# Replacements in a nanobody against an ArsR family transcriptional regulator

The target, an ArsR family transcriptional regulator from Chitinophagaceae (possibly one domain of it): MLNKPSVPTEGNNAPLLQGEELQLRKAHYLLKALDHRLRIDMILFIHDKGSCTVTDIFISFRLVQAVASQHLAILRRANLVHTERQGKNIYYSLNYPRLNQMLHLIGGLS

The starting nanobody binder, numbered sequentially rather than by an antibody scheme: QVQLVESGGGLVQAGGSLRLSCAASGSITGILARGWYRQAPGKQRELVAAIIFSDIKRYADSVKGRFTLSRDNAKNTVYLQMNSLKPEDTAVYYCNVKGERTYWGQGTQVTVSS

Backbone model:
Amino acid sequence: MLNKPSVPTEGNNAPLLQGEELQLRKAHYLLKALDHRLRIDMILFIHDKGSCTVTDIFISFRLVQAVASQHLAILRRANLVHTERQGKNIYYSLNYPRLNQMLHLIGGLS
Amino acid sequence: QVQLVESGGGLVQAGGSLRLSCAASGSITGILARGWYRQAPGKQRELVAAIIFSDIKRYADSVKGRFTLSRDNAKNTVYLQMNSLKPEDTAVYYCNVKGERTYWGQGTQVTVSS
Repeated sequence: MLNKPSVPTEGNNAPLLQGEELQLRKAHYLLKALDHRLRIDMILFIHDKGSCTVTDIFISFRLVQAVASQHLAILRRANLVHTERQGKNIYYSLNYPRLNQMLHLIGGLS
Repeated sequence: QVQLVESGGGLVQAGGSLRLSCAASGSITGILARGWYRQAPGKQRELVAAIIFSDIKRYADSVKGRFTLSRDNAKNTVYLQMNSLKPEDTAVYYCNVKGERTYWGQGTQVTVSS
């Protein structure tokens, strides 16, 4: 987990540090989203289904619904999944351009 | 559309080795995973080995240490090296690629005689 700045620095007009902190926080959420075996398996499951609901996921993975929803929220925050409401149900599908972009970025860090 | 072409299956004695190949006929975008599944008569299809994302390798417990998954990106090909084969490895082996669509090969028979 990245350190939280203790105090914003005002020397040398640290707007660059503020902008870099936002980018680092976004990168943290993206990396965290992919750094979990269950969420990787959820991504592969959603891929196989094309589109599915939280019910499809928590049943298939034998999870409590709240746990499945928490993991899906992490994926959604990272912009790795799309949602579409159809009646009472919310359908999840993968954001393939974003996944590919993230995988290329992660591979470049090595 | 992209097609997956499998080769390398056949009959082999227990303790022997086989190398399966799976070539894609063209580019697949957004590849999340590629690898091999197998299905023995009367059993459900199971994952054997996969490369997930760029380089996360997963193996079924029953094949760890004996099977090695590799790829040649220049040839759009995935390989499964199967060593120390057992009669329990007898199955139809299917190549699978998960990109913007899920692609399956037609399957190649592997038979391990005791």

Every structure and binding outcome here is a computer prediction, not a measurement.

## R58W and G99T

Introducing R58W in CDR2 and G99T in CDR3 is predicted to lower binding relative to the starting design, our first baseline. Both replacements add bulk, and one removes a positive charge. Neither sequence is placed reliably on the target, so contacts cannot explain the result. The baseline stays.

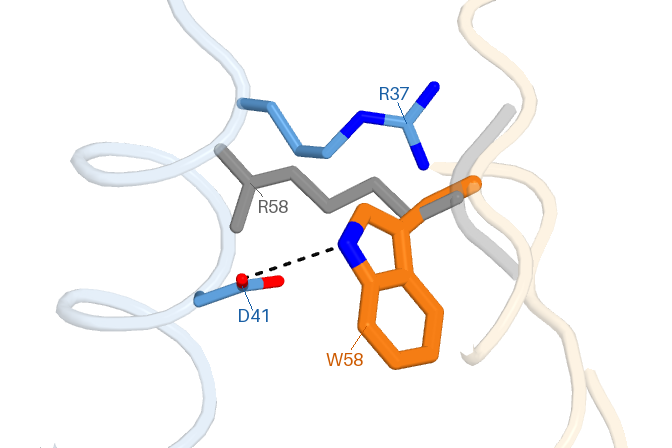
R58W near target Arg37 and Asp41, with the old binder laid onto the new pose, the old side chain gray, the new one orange and target residues blue. Here and below, any dashes link polar atoms that lie close in one sampled model; a bond that most other predictions lack is treated as absent in the text.

## R58W

The sequence containing only R58W is also predicted to bind more loosely than the baseline. Exchanging the binder's flexible, charged arginine for a rigid aromatic ring is therefore unfavorable even without G99T. The placement remains too uncertain to say why, and Arg58 is kept.

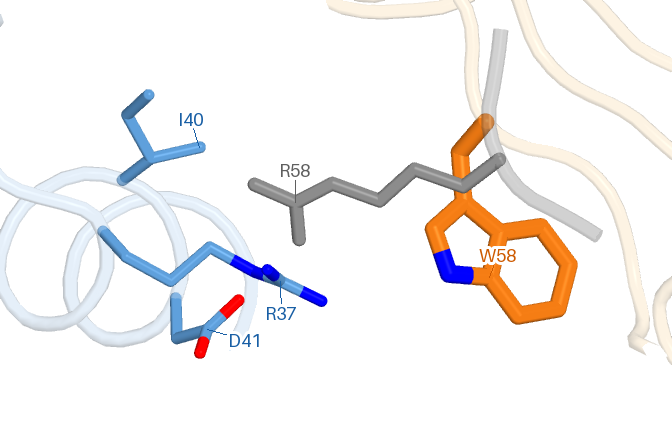
R58W with target Arg37, Ile40 and Asp41.

## T102N

With T102N in CDR3, the binder appears in the model to bind more tightly. The threonine version has no dependable pose, but this mutant does, and its Asn102 hydrogen-bonds to target His47 and Asp48. An asparagine amide can both donate and accept hydrogen bonds, which plausibly suits these neighboring polar residues on a target helix. This mutant becomes the baseline.

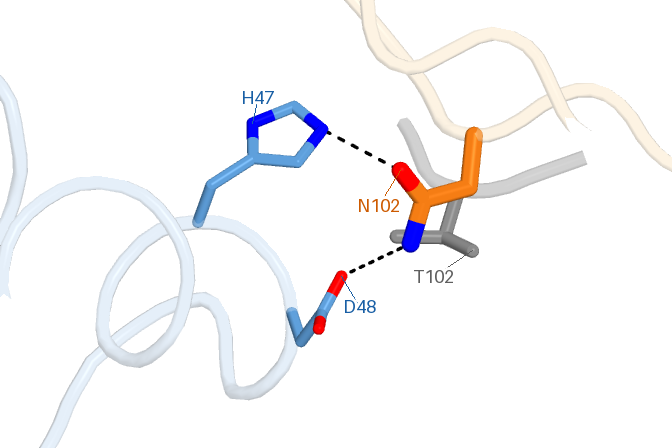
T102N with target His47 and Asp48.

## K98R

Carrying K98R in CDR3, the binder is impaired in predicted binding. In the baseline, its Lys98 lies against target His47 and forms a salt bridge with Asp48; with arginine, the pose becomes uncertain. The positive charge is preserved, so the shape probably matters too: a broad guanidinium group may fit less well than lysine's compact amino tip. Lys98 stays.

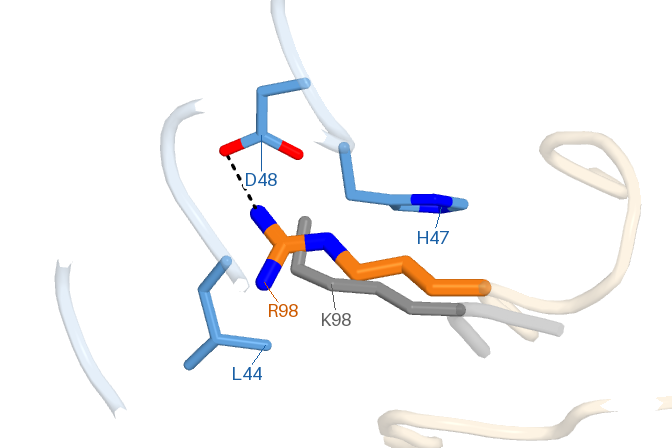
K98R with target Leu44, His47 and Asp48.

## L32Y

In terms of predicted binding, L32Y in CDR1 is a large step backward from the baseline. The binder's Leu32 nestles against target His47 and Leu99, whereas the tyrosine mutant cannot be placed reliably. A longer, rigid ring with a polar hydroxyl may be too much for a space that accommodates leucine. The replacement is dropped.

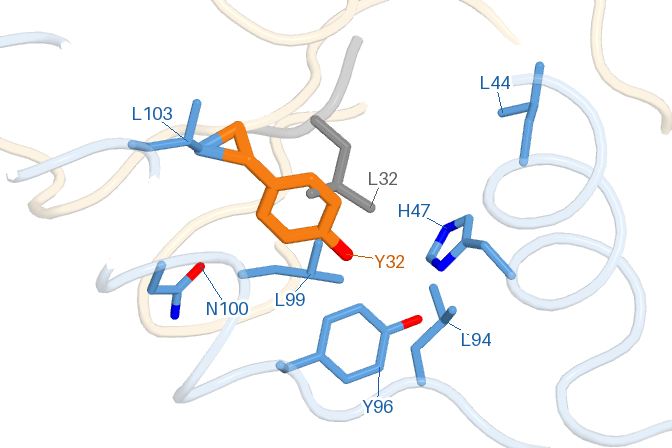
L32Y with target Leu44, His47, Leu94, Tyr96, Leu99, Asn100 and Leu103.

## K98T

Introducing K98T is expected to lower binding sharply, and the model no longer settles on a pose. Threonine is short and neutral, so it cannot reproduce the salt bridge from binder Lys98 to target Asp48, and it offers less chain to lay against His47. Together with the milder loss for arginine, this suggests that both charge and shape count here. The baseline is unchanged.

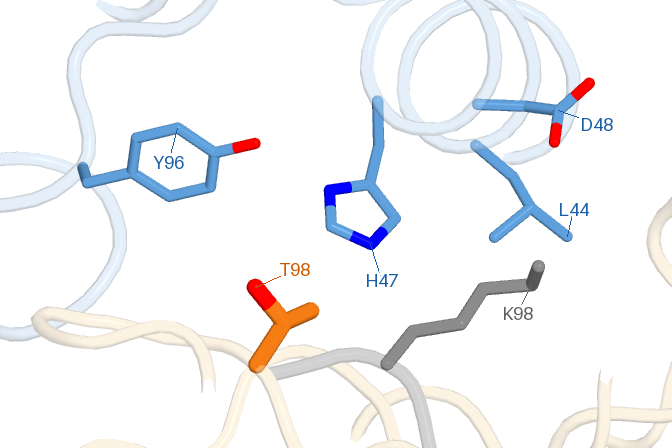
K98T with target Leu44, His47, Asp48 and Tyr96.

## S54V

The sequence containing S54V in CDR2 is predicted to bind more tightly. The binder's Ser54 only grazes target Ile106, while valine rests against both Ile106 and Gly107. Glycine leaves the helix surface open, and a small hydrophobic side chain is probably better suited than a hydroxyl to covering it and the adjacent isoleucine.

Other contacts shift too. Binder Phe53 trades target Met102 for Ile43, and the backbone of binder Gly99 gains a hydrogen bond to target His47. S54V joins T102N in the baseline.

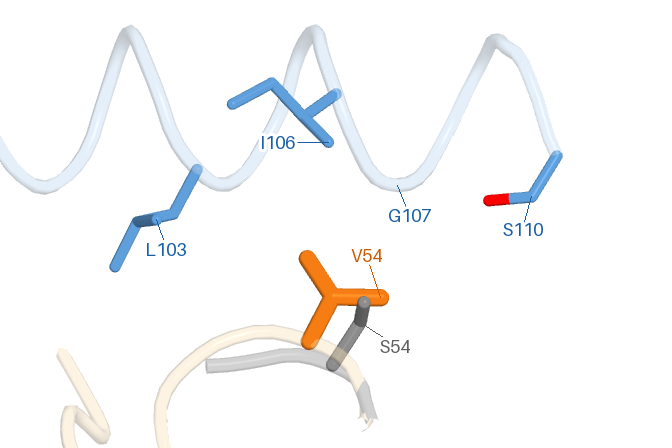
S54V with target Leu103, Ile106, Gly107 and Ser110.

## A33Q

With A33Q in CDR1, the modelled binder appears to bind far less tightly. Glutamine makes only the same marginal contact with target Leu44 as alanine does. Elsewhere, binder Glu100 gains contact with target Tyr96, but binder Arg58 loses its packing against target Arg37, and binder Asn102 loses its hydrogen bond to target Asp48. The larger side chain may disturb how the loops sit. Ala33 is retained.

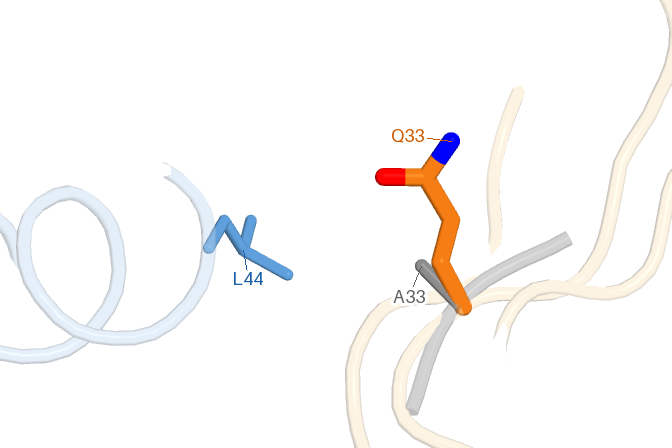
A33Q with target Leu44.

## L32R and E100G

Carrying L32R in CDR1 and E100G in CDR3, the binder is severely impaired in predicted binding and has no reliable pose. The first replacement puts a charge where leucine meets target His47 and Leu99. The second removes a side chain that lightly brushes target His47 and Asn100, and may loosen the loop. Losing the leucine is a plausible cause, given L32Y, but the two effects cannot be separated. Neither replacement is kept.

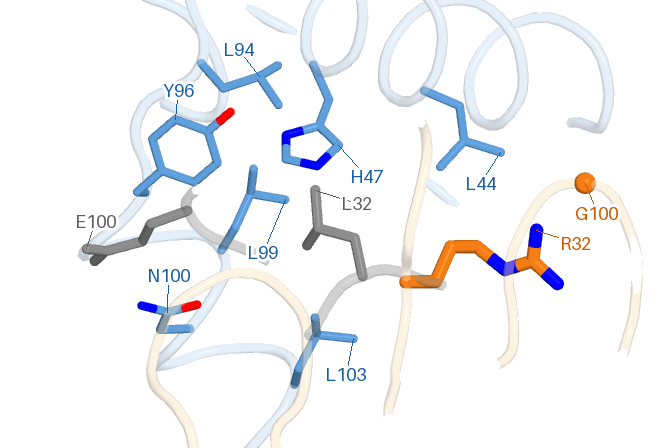
L32R and E100G with target Leu44, His47, Leu94, Tyr96, Leu99, Asn100 and Leu103.

## G30A and N102T

In terms of predicted binding, G30A in CDR1 together with N102T in CDR3 is an improvement over the baseline. The binder's Gly30 hardly reaches target Asn100, whereas Ala30 sits against Tyr96 and Asn100 and hydrogen-bonds to Asn100 through its backbone. A methyl group adds surface and restricts the backbone, which may steady the loop. Binder Glu100 also gains contact with target Tyr96.

N102T restores the original threonine, which bonds to target His47 but not Asp48. The new contacts make Ala30 a tempting explanation, but neither replacement is tested alone in this background. Both enter the baseline.

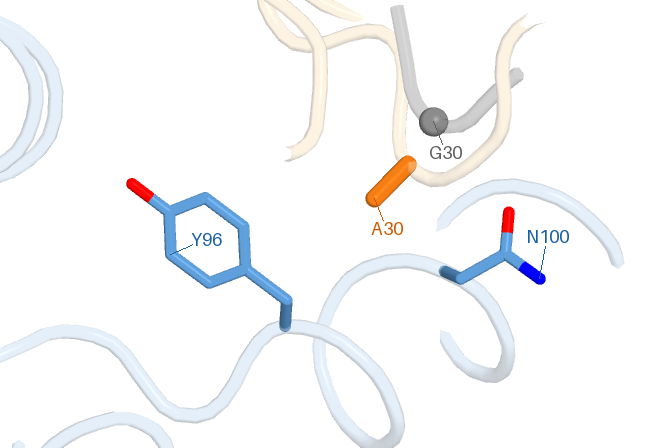
G30A with target Tyr96 and Asn100.

## F53P

Introducing F53P in CDR2 is predicted to lower binding greatly. The binder's Phe53 contacts a hydrophobic cluster of target Leu34, Ile40, Ile43 and Leu103, and with proline the placement becomes uncertain. Proline is too small to fill the same space and also constrains the backbone, so lost packing and a distorted loop could both contribute. Phe53 stays.

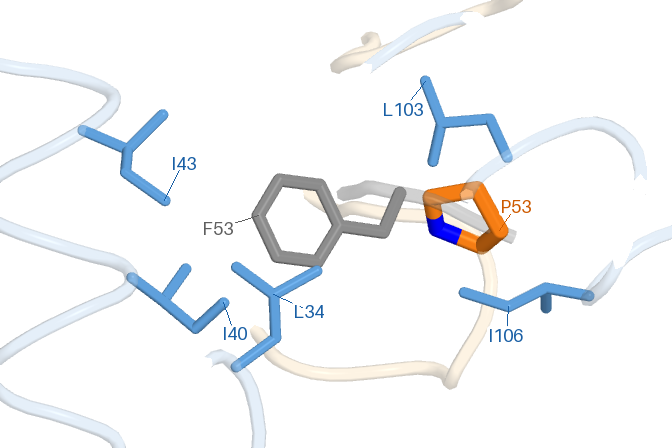
F53P with target Leu34, Ile40, Ile43, Leu103 and Ile106.

## A33V

The sequence containing A33V is predicted to bind much more loosely. Yet valine makes fuller contact with target Leu44 than the binder's alanine does, so the contacts do not explain the loss. Since polar glutamine and nonpolar valine both fare badly, size is the likelier problem, perhaps through crowding that strains the binder. An added contact need not mean a better design, and Ala33 is kept.

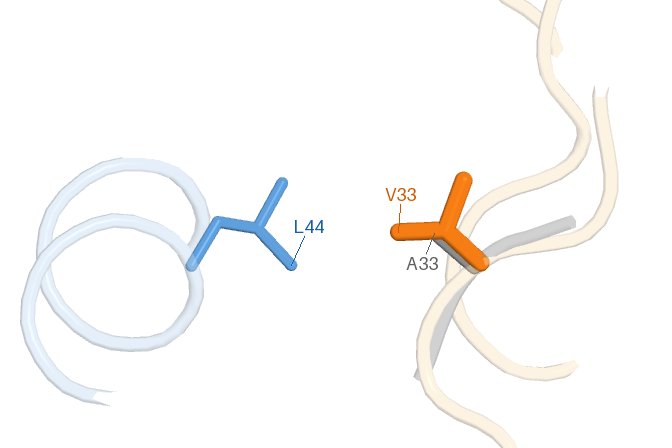
A33V with target Leu44.

## R58T and G99H

With R58T and G99H, the binder appears in the prediction to bind less tightly. Its Arg58 forms a salt bridge with target Asp41 and lies along target Arg37, despite their like charges. Threonine loses the bridge and only skims Arg37. Binder His99 preserves glycine's backbone hydrogen bond to target His47, while binder Ala30 loses contact with target Tyr96. The missing salt bridge is a reasonable suspect, although G99H may contribute. The baseline stands.

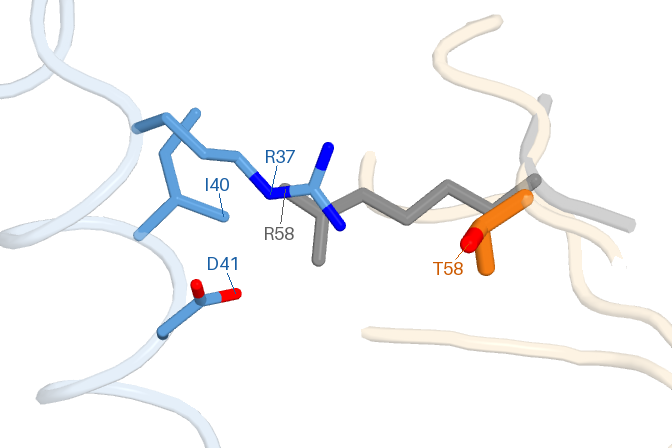
R58T with target Arg37, Ile40 and Asp41.

## A30W

Carrying A30W, the binder is strongly impaired in predicted binding. Tryptophan still contacts target Tyr96 and Asn100, but the backbone hydrogen bond to Asn100 disappears. Binder Leu32 and Ile52 gain contacts with target Leu44 and Ile40, respectively, while binder Val54 loses target Gly107 and binder Glu100 loses target Tyr96. Such scattered changes suggest that the large ring shifts the binder's seating. Ala30 remains.

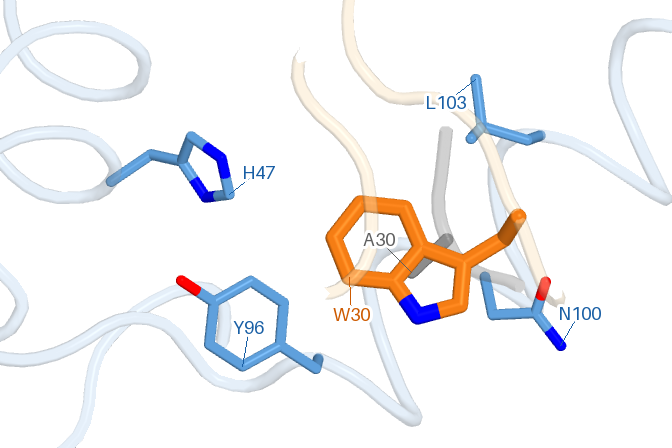
A30W with target His47, Tyr96, Asn100 and Leu103.

## R101H

In terms of predicted binding, R101H in CDR3 is neither a clear gain nor a clear loss. Arginine and histidine at this binder position each make only glancing contact with target His47. The side chain probably lies at the margin of the interface, where charge and shape matter little. The baseline keeps Arg101.

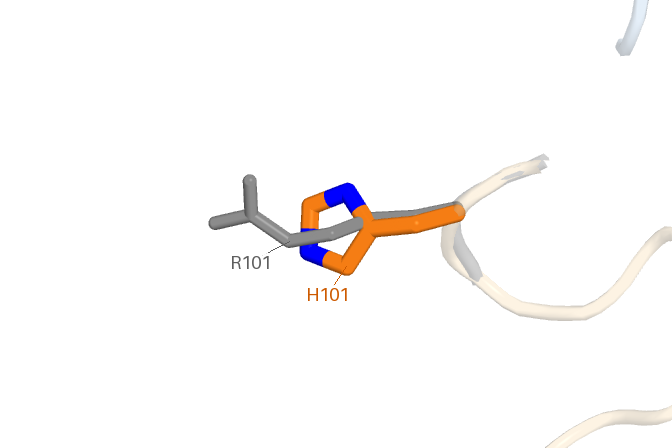
R101H, with no target residue close enough to be drawn.

## R58Y

Introducing R58Y is expected to lower binding substantially, and it leaves the pose uncertain. Tyrosine could in principle stack against target Arg37, but it cannot replace the binder's salt bridge to Asp41. The losses with tryptophan and with the threonine-containing pair also fit a need for a long, positively charged side chain. Arg58 is retained.

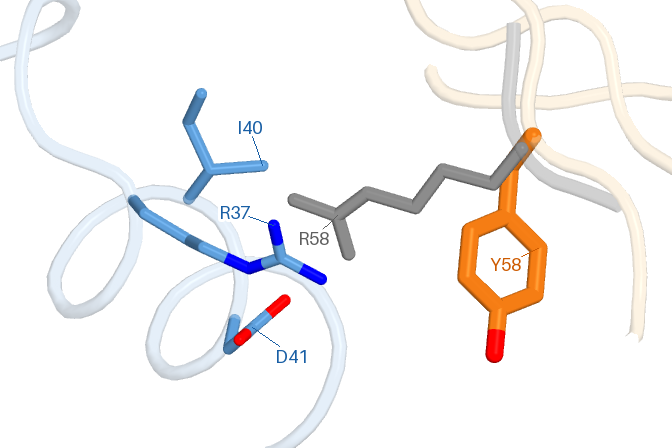
R58Y with target Arg37, Ile40 and Asp41, the mutant laid onto the earlier design's pose.

## L32P and R58G

The sequence containing L32P and R58G is predicted to bind far more loosely, with no trustworthy placement. Proline shortens the binder side chain that meets target His47 and Leu99 and constrains CDR1. Glycine removes the side chain that reaches target Arg37 and Asp41. Either could account for the loss, and neither is carried forward.

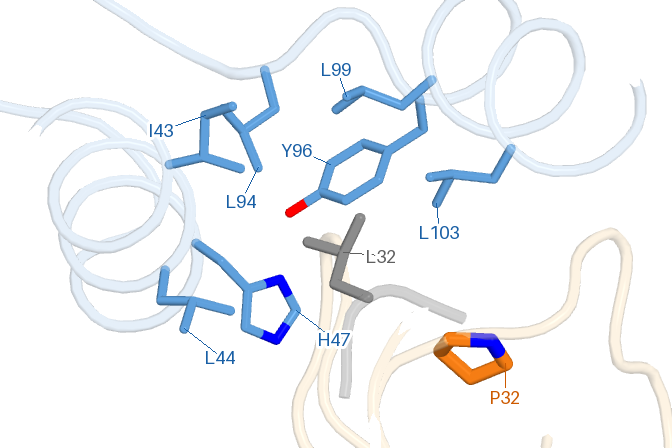
L32P with target Ile43, Leu44, His47, Leu94, Tyr96, Leu99 and Leu103, the mutant laid onto the earlier design's pose.

## The best design

The best design carries G30A and S54V, with binder position 102 back at threonine. It is predicted to bind far better than the start, although its modelled interface is only moderately confident.

Its sequence: QVQLVESGGGLVQAGGSLRLSCAASGSITAILARGWYRQAPGKQRELVAAIIFVDIKRYADSVKGRFTLSRDNAKNTVYLQMNSLKPEDTAVYYCNVKGERTYWGQGTQVTVSS

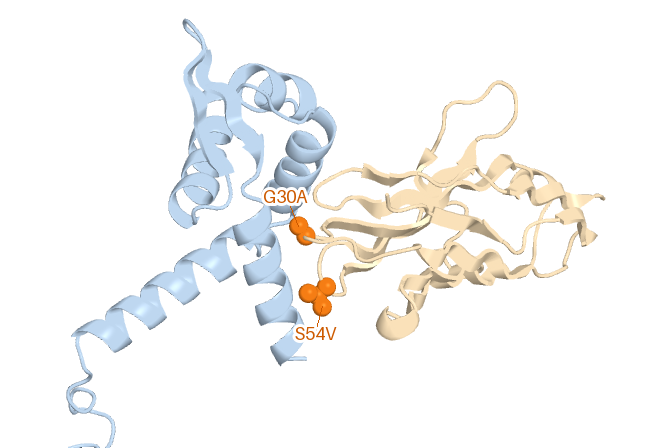
The whole final complex, with the target pale blue, the binder pale orange and the side chains that differ from the start as orange spheres.

## What this target wants from a binder

The predictions favor hydrophobic side chains of well-matched size against the target's helices. Binder Phe53 supplies an aromatic ring for target Leu34, Ile40, Ile43 and Leu103, and binder Val54 covers target Ile106 and Gly107. Binder Leu32 fits against target His47 and Leu99, while binder Ile52, never varied here, meets target Leu44.

They also favor positive charges opposite two target aspartates: binder Arg58 for Asp41, and binder Lys98, in preference to arginine, for Asp48. Target His47 takes hydrogen bonds from the backbone of binder residue 99 and from a small polar residue at binder position 102, where threonine and asparagine both serve. Binder Ala30 fits against target Tyr96 and Asn100, with binder Glu100 also reaching Tyr96.

On the binder, the predictions argue against enlarging Ala33, putting a bulky ring at position 30 or 32, placing proline at 53, or giving up the charge at 58 or 98. Position 101 looks more tolerant, though only histidine is tested there.